The target is holo-[acyl-carrier-protein] synthase from Bacillota, the enzyme that attaches a phosphopantetheine arm to acyl carrier protein. The site lies mostly on its β-strands, where hydrophobic side chains sit beside serines and threonines. An 85-residue minibinder lays its third and fourth helices across this surface.

Target sequence: MMIQTGIDLIEVARIAKSMQKQRFMQHVFSPQEQEMFEKRGKNPQTVAVNFAAKEALSKALGTGIRGFALNEISLLRDEFGKPYFQLSGKILEIVQKNRYKLSVSVTHTKEYASAVVVCYGGIEP

Starting binder sequence: MSIKEKIKKVVKESGRKEFDKMFKKDLKKEGVPKKLIKIGLKPLDKEMKNLKNLSEEHRKEILSLLGILNFEILVKVAKEDAKRN

This is the structural model for those sequences.
Amino acid sequence: MMIQTGIDLIEVARIAKSMQKQRFMQHVFSPQEQEMFEKRGKNPQTVAVNFAAKEALSKALGTGIRGFALNEISLLRDEFGKPYFQLSGKILEIVQKNRYKLSVSVTHTKEYASAVVVCYGGIEP
Amino acid sequence: MSIKEKIKKVVKESGRKEFDKMFKKDLKKEGVPKKLIKIGLKPLDKEMKNLKNLSEEHRKEILSLLGILNFEILVKVAKEDAKRN
């Protein structure tokens, strides 16, 4: 079984600045994520967590991955608030082709957002 | 011994409790504030619980990998934070 991991840790203040730019929000976040942010009061900590999770997943999938947009990766919440990925485009193709399983965990404070991603499974045991 | 080798050894030979103790101790030696150490460990704790159905060997491999990356990024962030103070 293959195992790959990624982590990202960022300052919430950096994201709070960037989210003032419509282009940043549209290029980085999927429509589903943007809808979720609106329903949750556009909290910068939530936006920062989703950004960190995308970066962590990108790192977990490897340094050779190119030609994907960050908005192809959605970090959503289930009915219990647990985070999960919803993928499209090239990222979905990579995960499906390699039969990867993904697991994600996130946290934040007023100042920081952190995400860890585990990518595991693959073609052979 | 590098931090990478130290983490691998502790996880392989001892386990999670000894990893947490060494991790906190060595991050404090690097000048990482307690609040950053806590935020770094929390998603690691959550992820290890998410993967409880994997084998002990796979869980140890994951803990080593995440531990190394987490240590490196916590030191990096602490250095950036110190520049502002």

All structures and binding outcomes here are computed, not measured. Each trial mutates the binder and compares the result with the reference, the best design so far, which is initially the starting sequence.

If the binder carries E61N+L66F, does its binding get stronger? No, it is predicted to weaken greatly. In the reference, both positions lie on helix 4, with E61 against target I3 and L66 against target T5, I7 and V116. The variant cannot be placed reliably, so its contacts are unknown. A phenyl ring may be too bulky for the space leucine fills, but either mutation could be responsible.

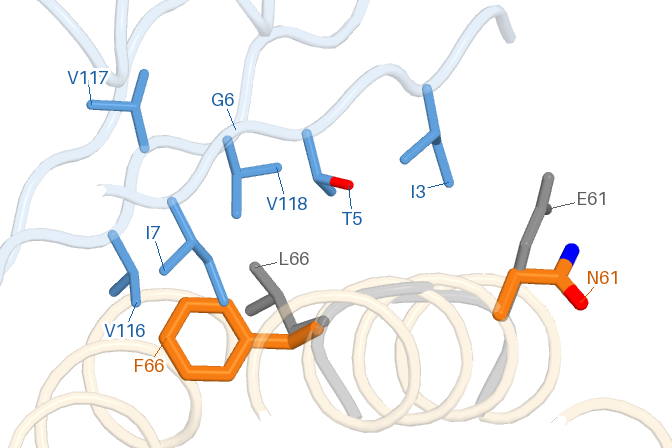
E61N+L66F is overlaid on the reference pose near target I3, T5, I7 and V116, with old side chains gray, new ones orange and target residues blue. These views use one predicted model apiece and draw its polar contacts as dashes; only those that persist from model to model count as bonds in the text.

Which binds more strongly, K35R+L65V or the reference? The reference does, by prediction. Its K35, on helix 3, forms a salt bridge with target E111, and its L65, on helix 4, rests on target T5. Arginine keeps the positive charge, while valine is shorter than leucine and less suited to a helix. That makes L65V a plausible cause, but the variant's pose is uncertain and neither mutation is tested alone.

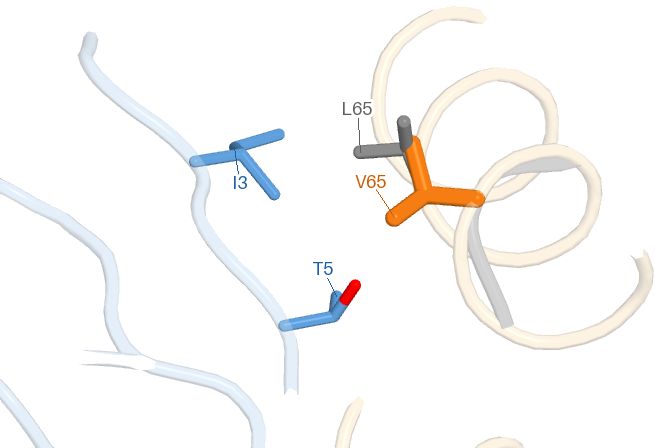
L65V is overlaid on the reference pose beside target I3 and T5.

Does H58W do anything to binding at all? Not really, it is predicted to be neutral. On helix 4, H58 touches target M1 and I3, and the larger tryptophan keeps both while reaching target Y120. Meanwhile binder L65 gains contact with target I3, and binder L54 loses target M1. These changes may offset one another, and the reference keeps histidine.

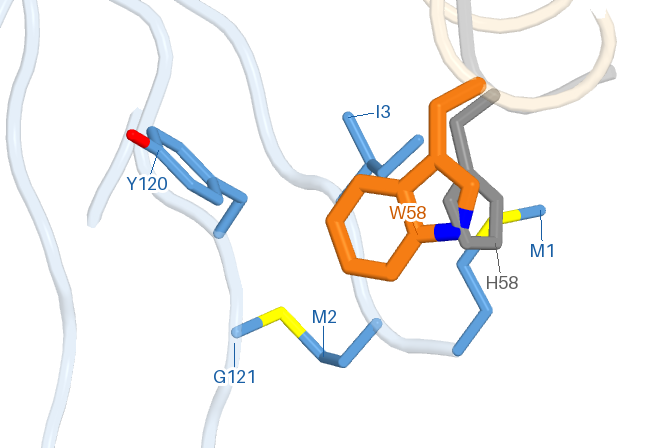
H58W is shown with target M1, I3 and Y120.

Does H58E+I73V affect how the binder holds the target? It seems to: predicted binding weakens. Both mutations are on helix 4, where H58 meets target M1 and I3, and I73 meets target I7, D8 and L9. No dependable pose emerges for the variant. Glutamate may sit poorly beside hydrophobic neighbors, or valine may reach less far than isoleucine, but the pair does not separate these possibilities.

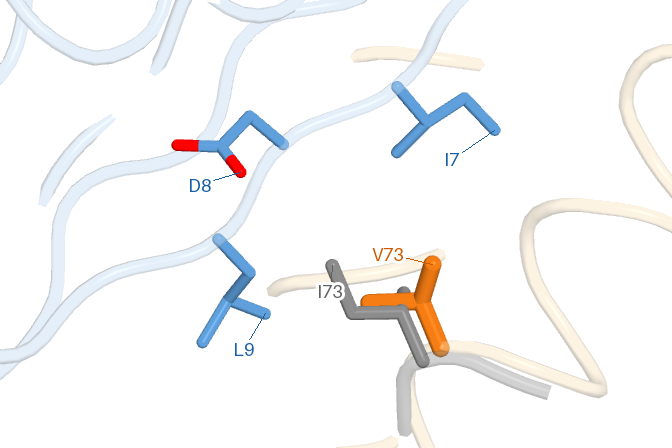
I73V is shown beside target I7, D8 and L9.

In which direction does I39L shift affinity? Upward, and the predicted rise is large. On helix 3, I39 contacts target L9, T109 and Y112, and leucine keeps L9 and Y112 while giving up T109. Further along the helix, binder K46 now touches target S105, and binder E47 gains hydrogen bonds to the backbone of target V104 and S105. Leucine branches further from the main chain than isoleucine, which may let the helix settle better against the strand. I39L is carried forward in the new reference.

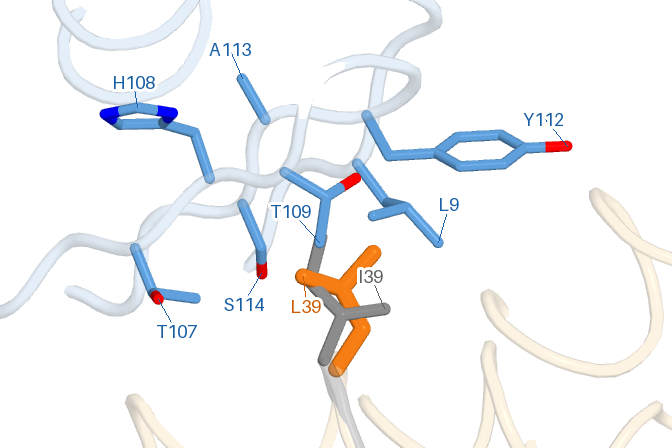
I39L is shown among target L9, T107, T109 and Y112.

Would L51Y make binding stronger? No, the prediction is much weaker binding. L51, on helix 3, nestles against target S103, V118 and Y120. The tyrosine variant has no trustworthy placement, so the reason is an inference: a long, rigid ring with a polar tip probably fits poorly in a space that suits leucine.

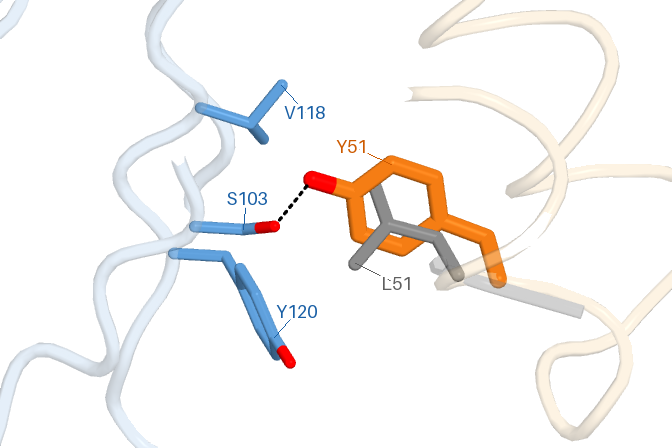
L51Y is shown with target S103, V118 and Y120.

Between K46H and the reference, which binds more strongly? The reference, by a wide computed margin. From helix 3, K46 lies against target S105 and hydrogen-bonds to the backbone of target V106. Histidine keeps the S105 contact but loses that bond, and the backbone of binder E47 loses its own bond to target S105. Lysine's long, flexible chain appears to deliver a hydrogen-bond donor where the shorter ring cannot.

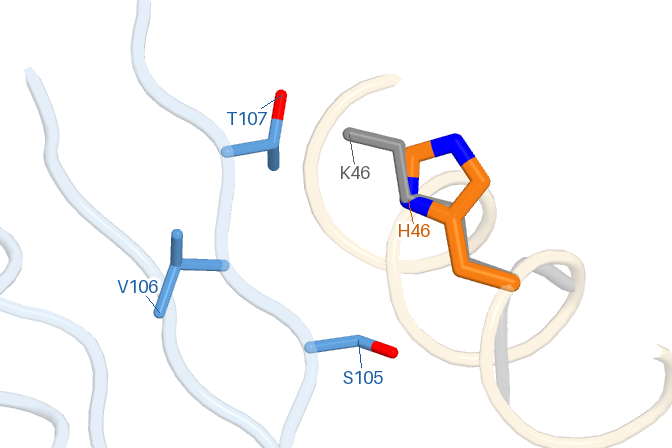
K46H is shown alongside target S105, V106 and T107.

Does L51F+R84Y make any difference to binding? Yes, it is predicted to weaken it sharply. Binder L51 normally meets target S103, V118 and Y120, while R84, on helix 4, forms a salt bridge with target E11. The variant's position on the target is unresolved. Tyrosine cannot supply arginine's charge, and a ring at position 51 echoes the unfavorable L51Y, so both mutations could contribute.

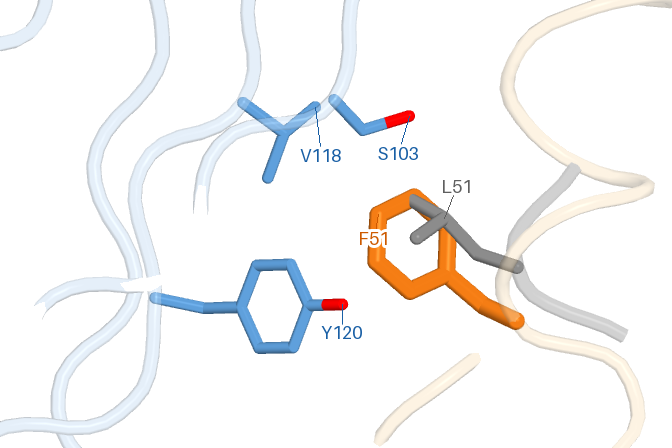
L51F is shown with target S103, V118 and Y120.

Does N50E affect binding? It seems to: modelled binding becomes much weaker. N50, on helix 3, hydrogen-bonds to target S105, and glutamate trades this for a salt bridge with target K82. Binder K46 also loses contact with target S105, and binder E47 loses its bond to the backbone of target V104. Unlike asparagine, a charged glutamate side chain cannot donate a hydrogen bond, and the new ion pair apparently does not repay the disturbance along the strand.

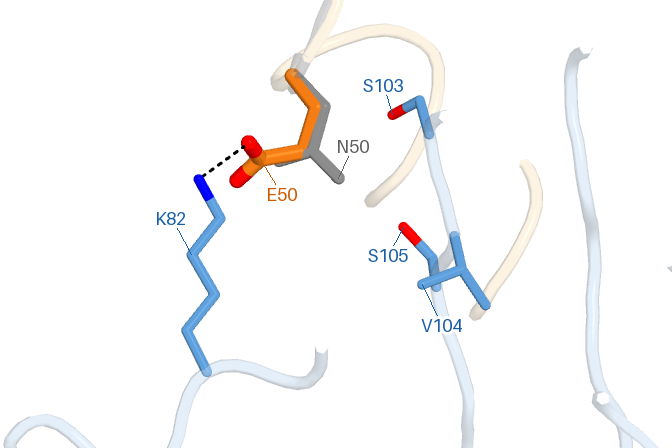
N50E is shown with target K82, V104 and S105.

Which way does L36I move affinity? Downward, with a large predicted drop. L36, on helix 3, leans on target Y112, whereas isoleucine makes no lasting contact with the target. Binder E47 also loses its bond to the backbone of target V104 and its packing against target S105, and binder L69 loses target G6. Branching close to the main chain may spoil the fit against the ring and shift the binder as a whole.

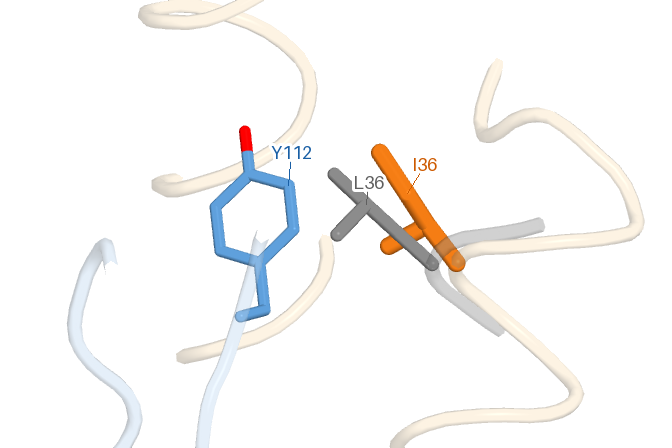
L36I is shown next to target Y112.

If the binder carries E47D, does it bind more tightly? No, it is expected to bind far more weakly. E47, on helix 3, hydrogen-bonds to the side chains of target S103 and S105 and the backbone of target V104 and S105, and also touches target V116. Aspartate keeps the charge but is one carbon shorter. The variant yields no reliable complex to inspect, though lost reach is a likely explanation.

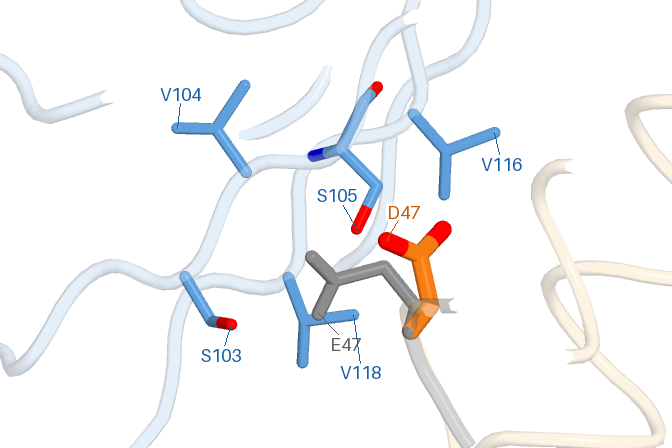
E47D is overlaid on the reference pose near target S103, V104, S105 and V116.

How does P43V+I73K rank against the reference? The variant is predicted to bind more strongly. On helix 3, P43 touches target S105, T107 and V116, and valine adds target V106, S114 and A115. It also restores the backbone NH that proline lacks, which may steady the helix. On helix 4, K73 gives up isoleucine's contact with target I7, keeps target L9 and forms a salt bridge with target D8, though it sits near the like-charged target K59.

Elsewhere, binder N50 gains a bond to the backbone of target V104, while binder L39, K42 and K46 lose packing against target L9, T107 and S105, respectively. Neither mutation can take the credit alone, and both join I39L in the new reference.

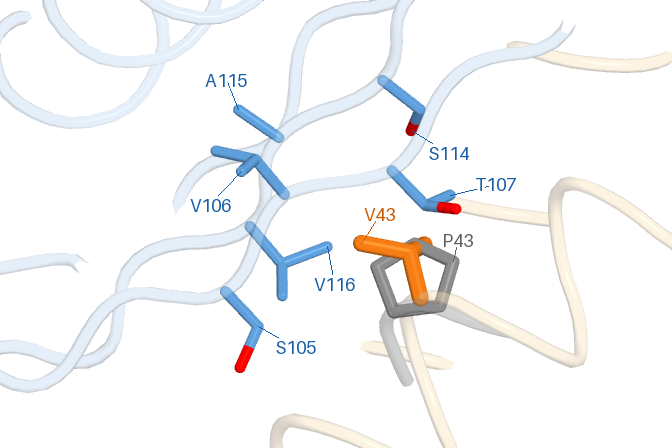
P43V is shown among target S105, V106, T107, S114, A115 and V116.

Does L36A+L74K do anything to binding? Yes, it greatly weakens predicted binding. Binder L36 rests on target Y112, while L74, on helix 4, only grazes target L9. The variant cannot be positioned with confidence. Alanine is probably too small to cover the tyrosine, in keeping with the sensitivity seen for L36I, but the new charge at position 74 could also be costly.

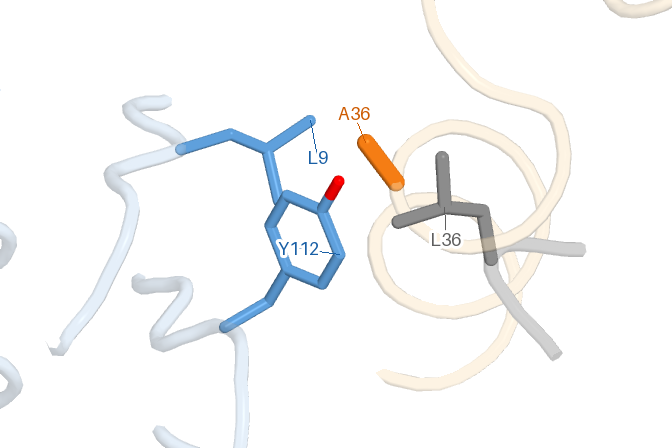
L36A is shown with target L9 and Y112.

Does K17E+E47Q change how well the binder binds? It doesn't appear to, as the prediction is about the same. Position 17, on helix 2, has no consistent target contact before or after. On helix 3, Q47 keeps glutamate's packing and its hydrogen bonds to the side chains of target S103 and S105, while its bond to the target backbone moves from S105 to S103. Binder L51 also gains contact with target S103. Taken with E47D, this suggests that length matters more than charge at position 47. Neither mutation is kept.

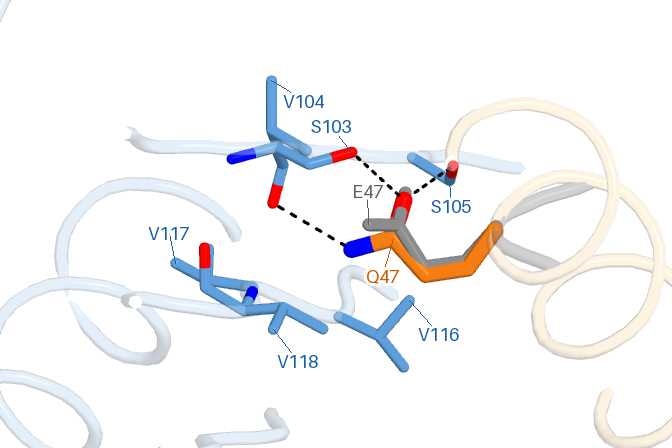
E47Q is shown with target S103, V104, S105, V116 and V118.

In which direction does K42R shift affinity? Neither, since predicted affinity is essentially unchanged. K42, on helix 3, just brushes target T107, whereas arginine hydrogen-bonds to it and to the backbone of target H108. The contacts do not explain why these added bonds bring no gain, and lysine stays.

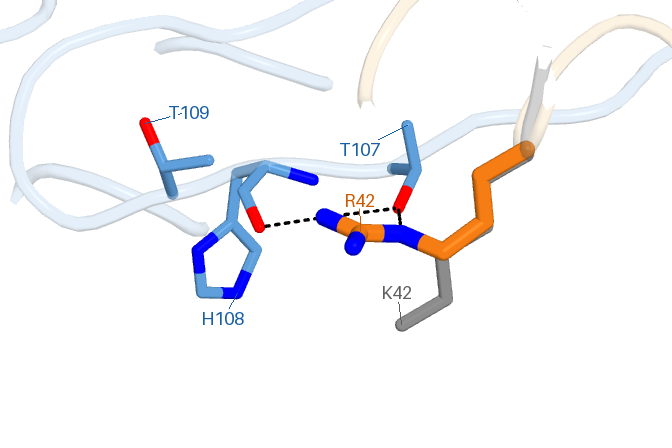
K42R is shown beside target T107, H108 and T109.

Would L39M+I62V strengthen binding? No, it is predicted to stay about the same. On helix 3, M39 keeps leucine's contacts with target T107, Y112 and S114, loses target H108 and adds target L9 and T109, while binder V43 loses target S114 and A115. On helix 4, V62 touches target I3 and V118 just as isoleucine does. Packing seems to be redistributed without net benefit, and the reference is unchanged.

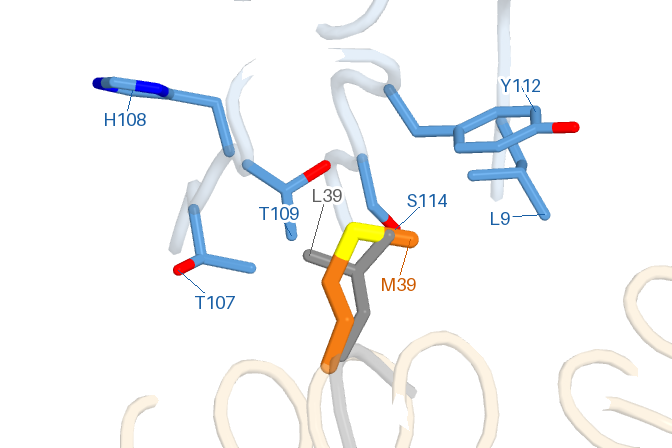
L39M is shown among target L9, T107, T109, Y112 and S114.

Which design ranks best overall? It is the one carrying I39L+P43V+I73K, which has a confidently modelled interface and is predicted to bind far better than the start.

Its sequence is: MSIKEKIKKVVKESGRKEFDKMFKKDLKKEGVPKKLIKLGLKVLDKEMKNLKNLSEEHRKEILSLLGILNFEKLVKVAKEDAKRN

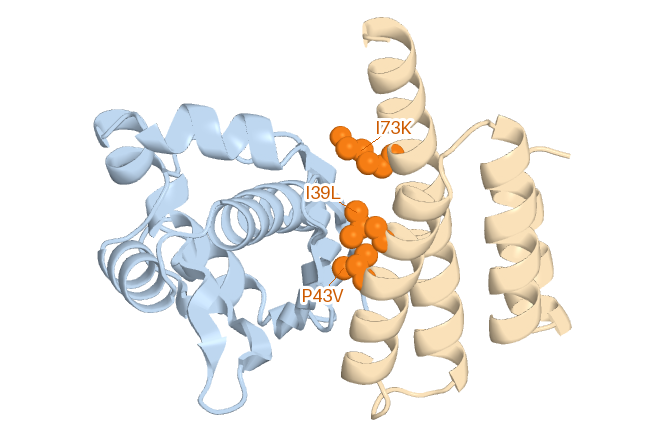
The whole final complex shows the target in pale blue and the binder in pale orange, with the side chains of I39L+P43V+I73K as orange spheres.

What does this target want from a binder? On helix 3, the predictions favor polar side chains that can hydrogen-bond along the target strand from S103 to V106: lysine at 46, glutamate or the equally long glutamine at 47, and asparagine at 50. Around them, they favor hydrophobic side chains of particular shapes, with leucine at 36 against target Y112, leucine at 51 against target V118 and Y120, and leucine over isoleucine at 39, where methionine also seems tolerated. Valine at 43 and lysine at 73 are favored as a pair. In the best model, helix 4 covers target I3, T5, I7 and L9 with largely aliphatic side chains, while binder K35, K73 and R84 pair with target E111, D8 and E11, respectively.

The predictions argue against shortening binder position 47, and against histidine at 46, glutamate at 50, isoleucine at 36 and an aromatic ring at 51. Alanine at 36, valine at 65 and phenylalanine at 66 are also suspect, though each appears only alongside another mutation. Extra contacts at binder positions 42 and 58 bring no predicted gain, so preserving the fit of helix 3 along the strand seems to matter more than adding contacts around it.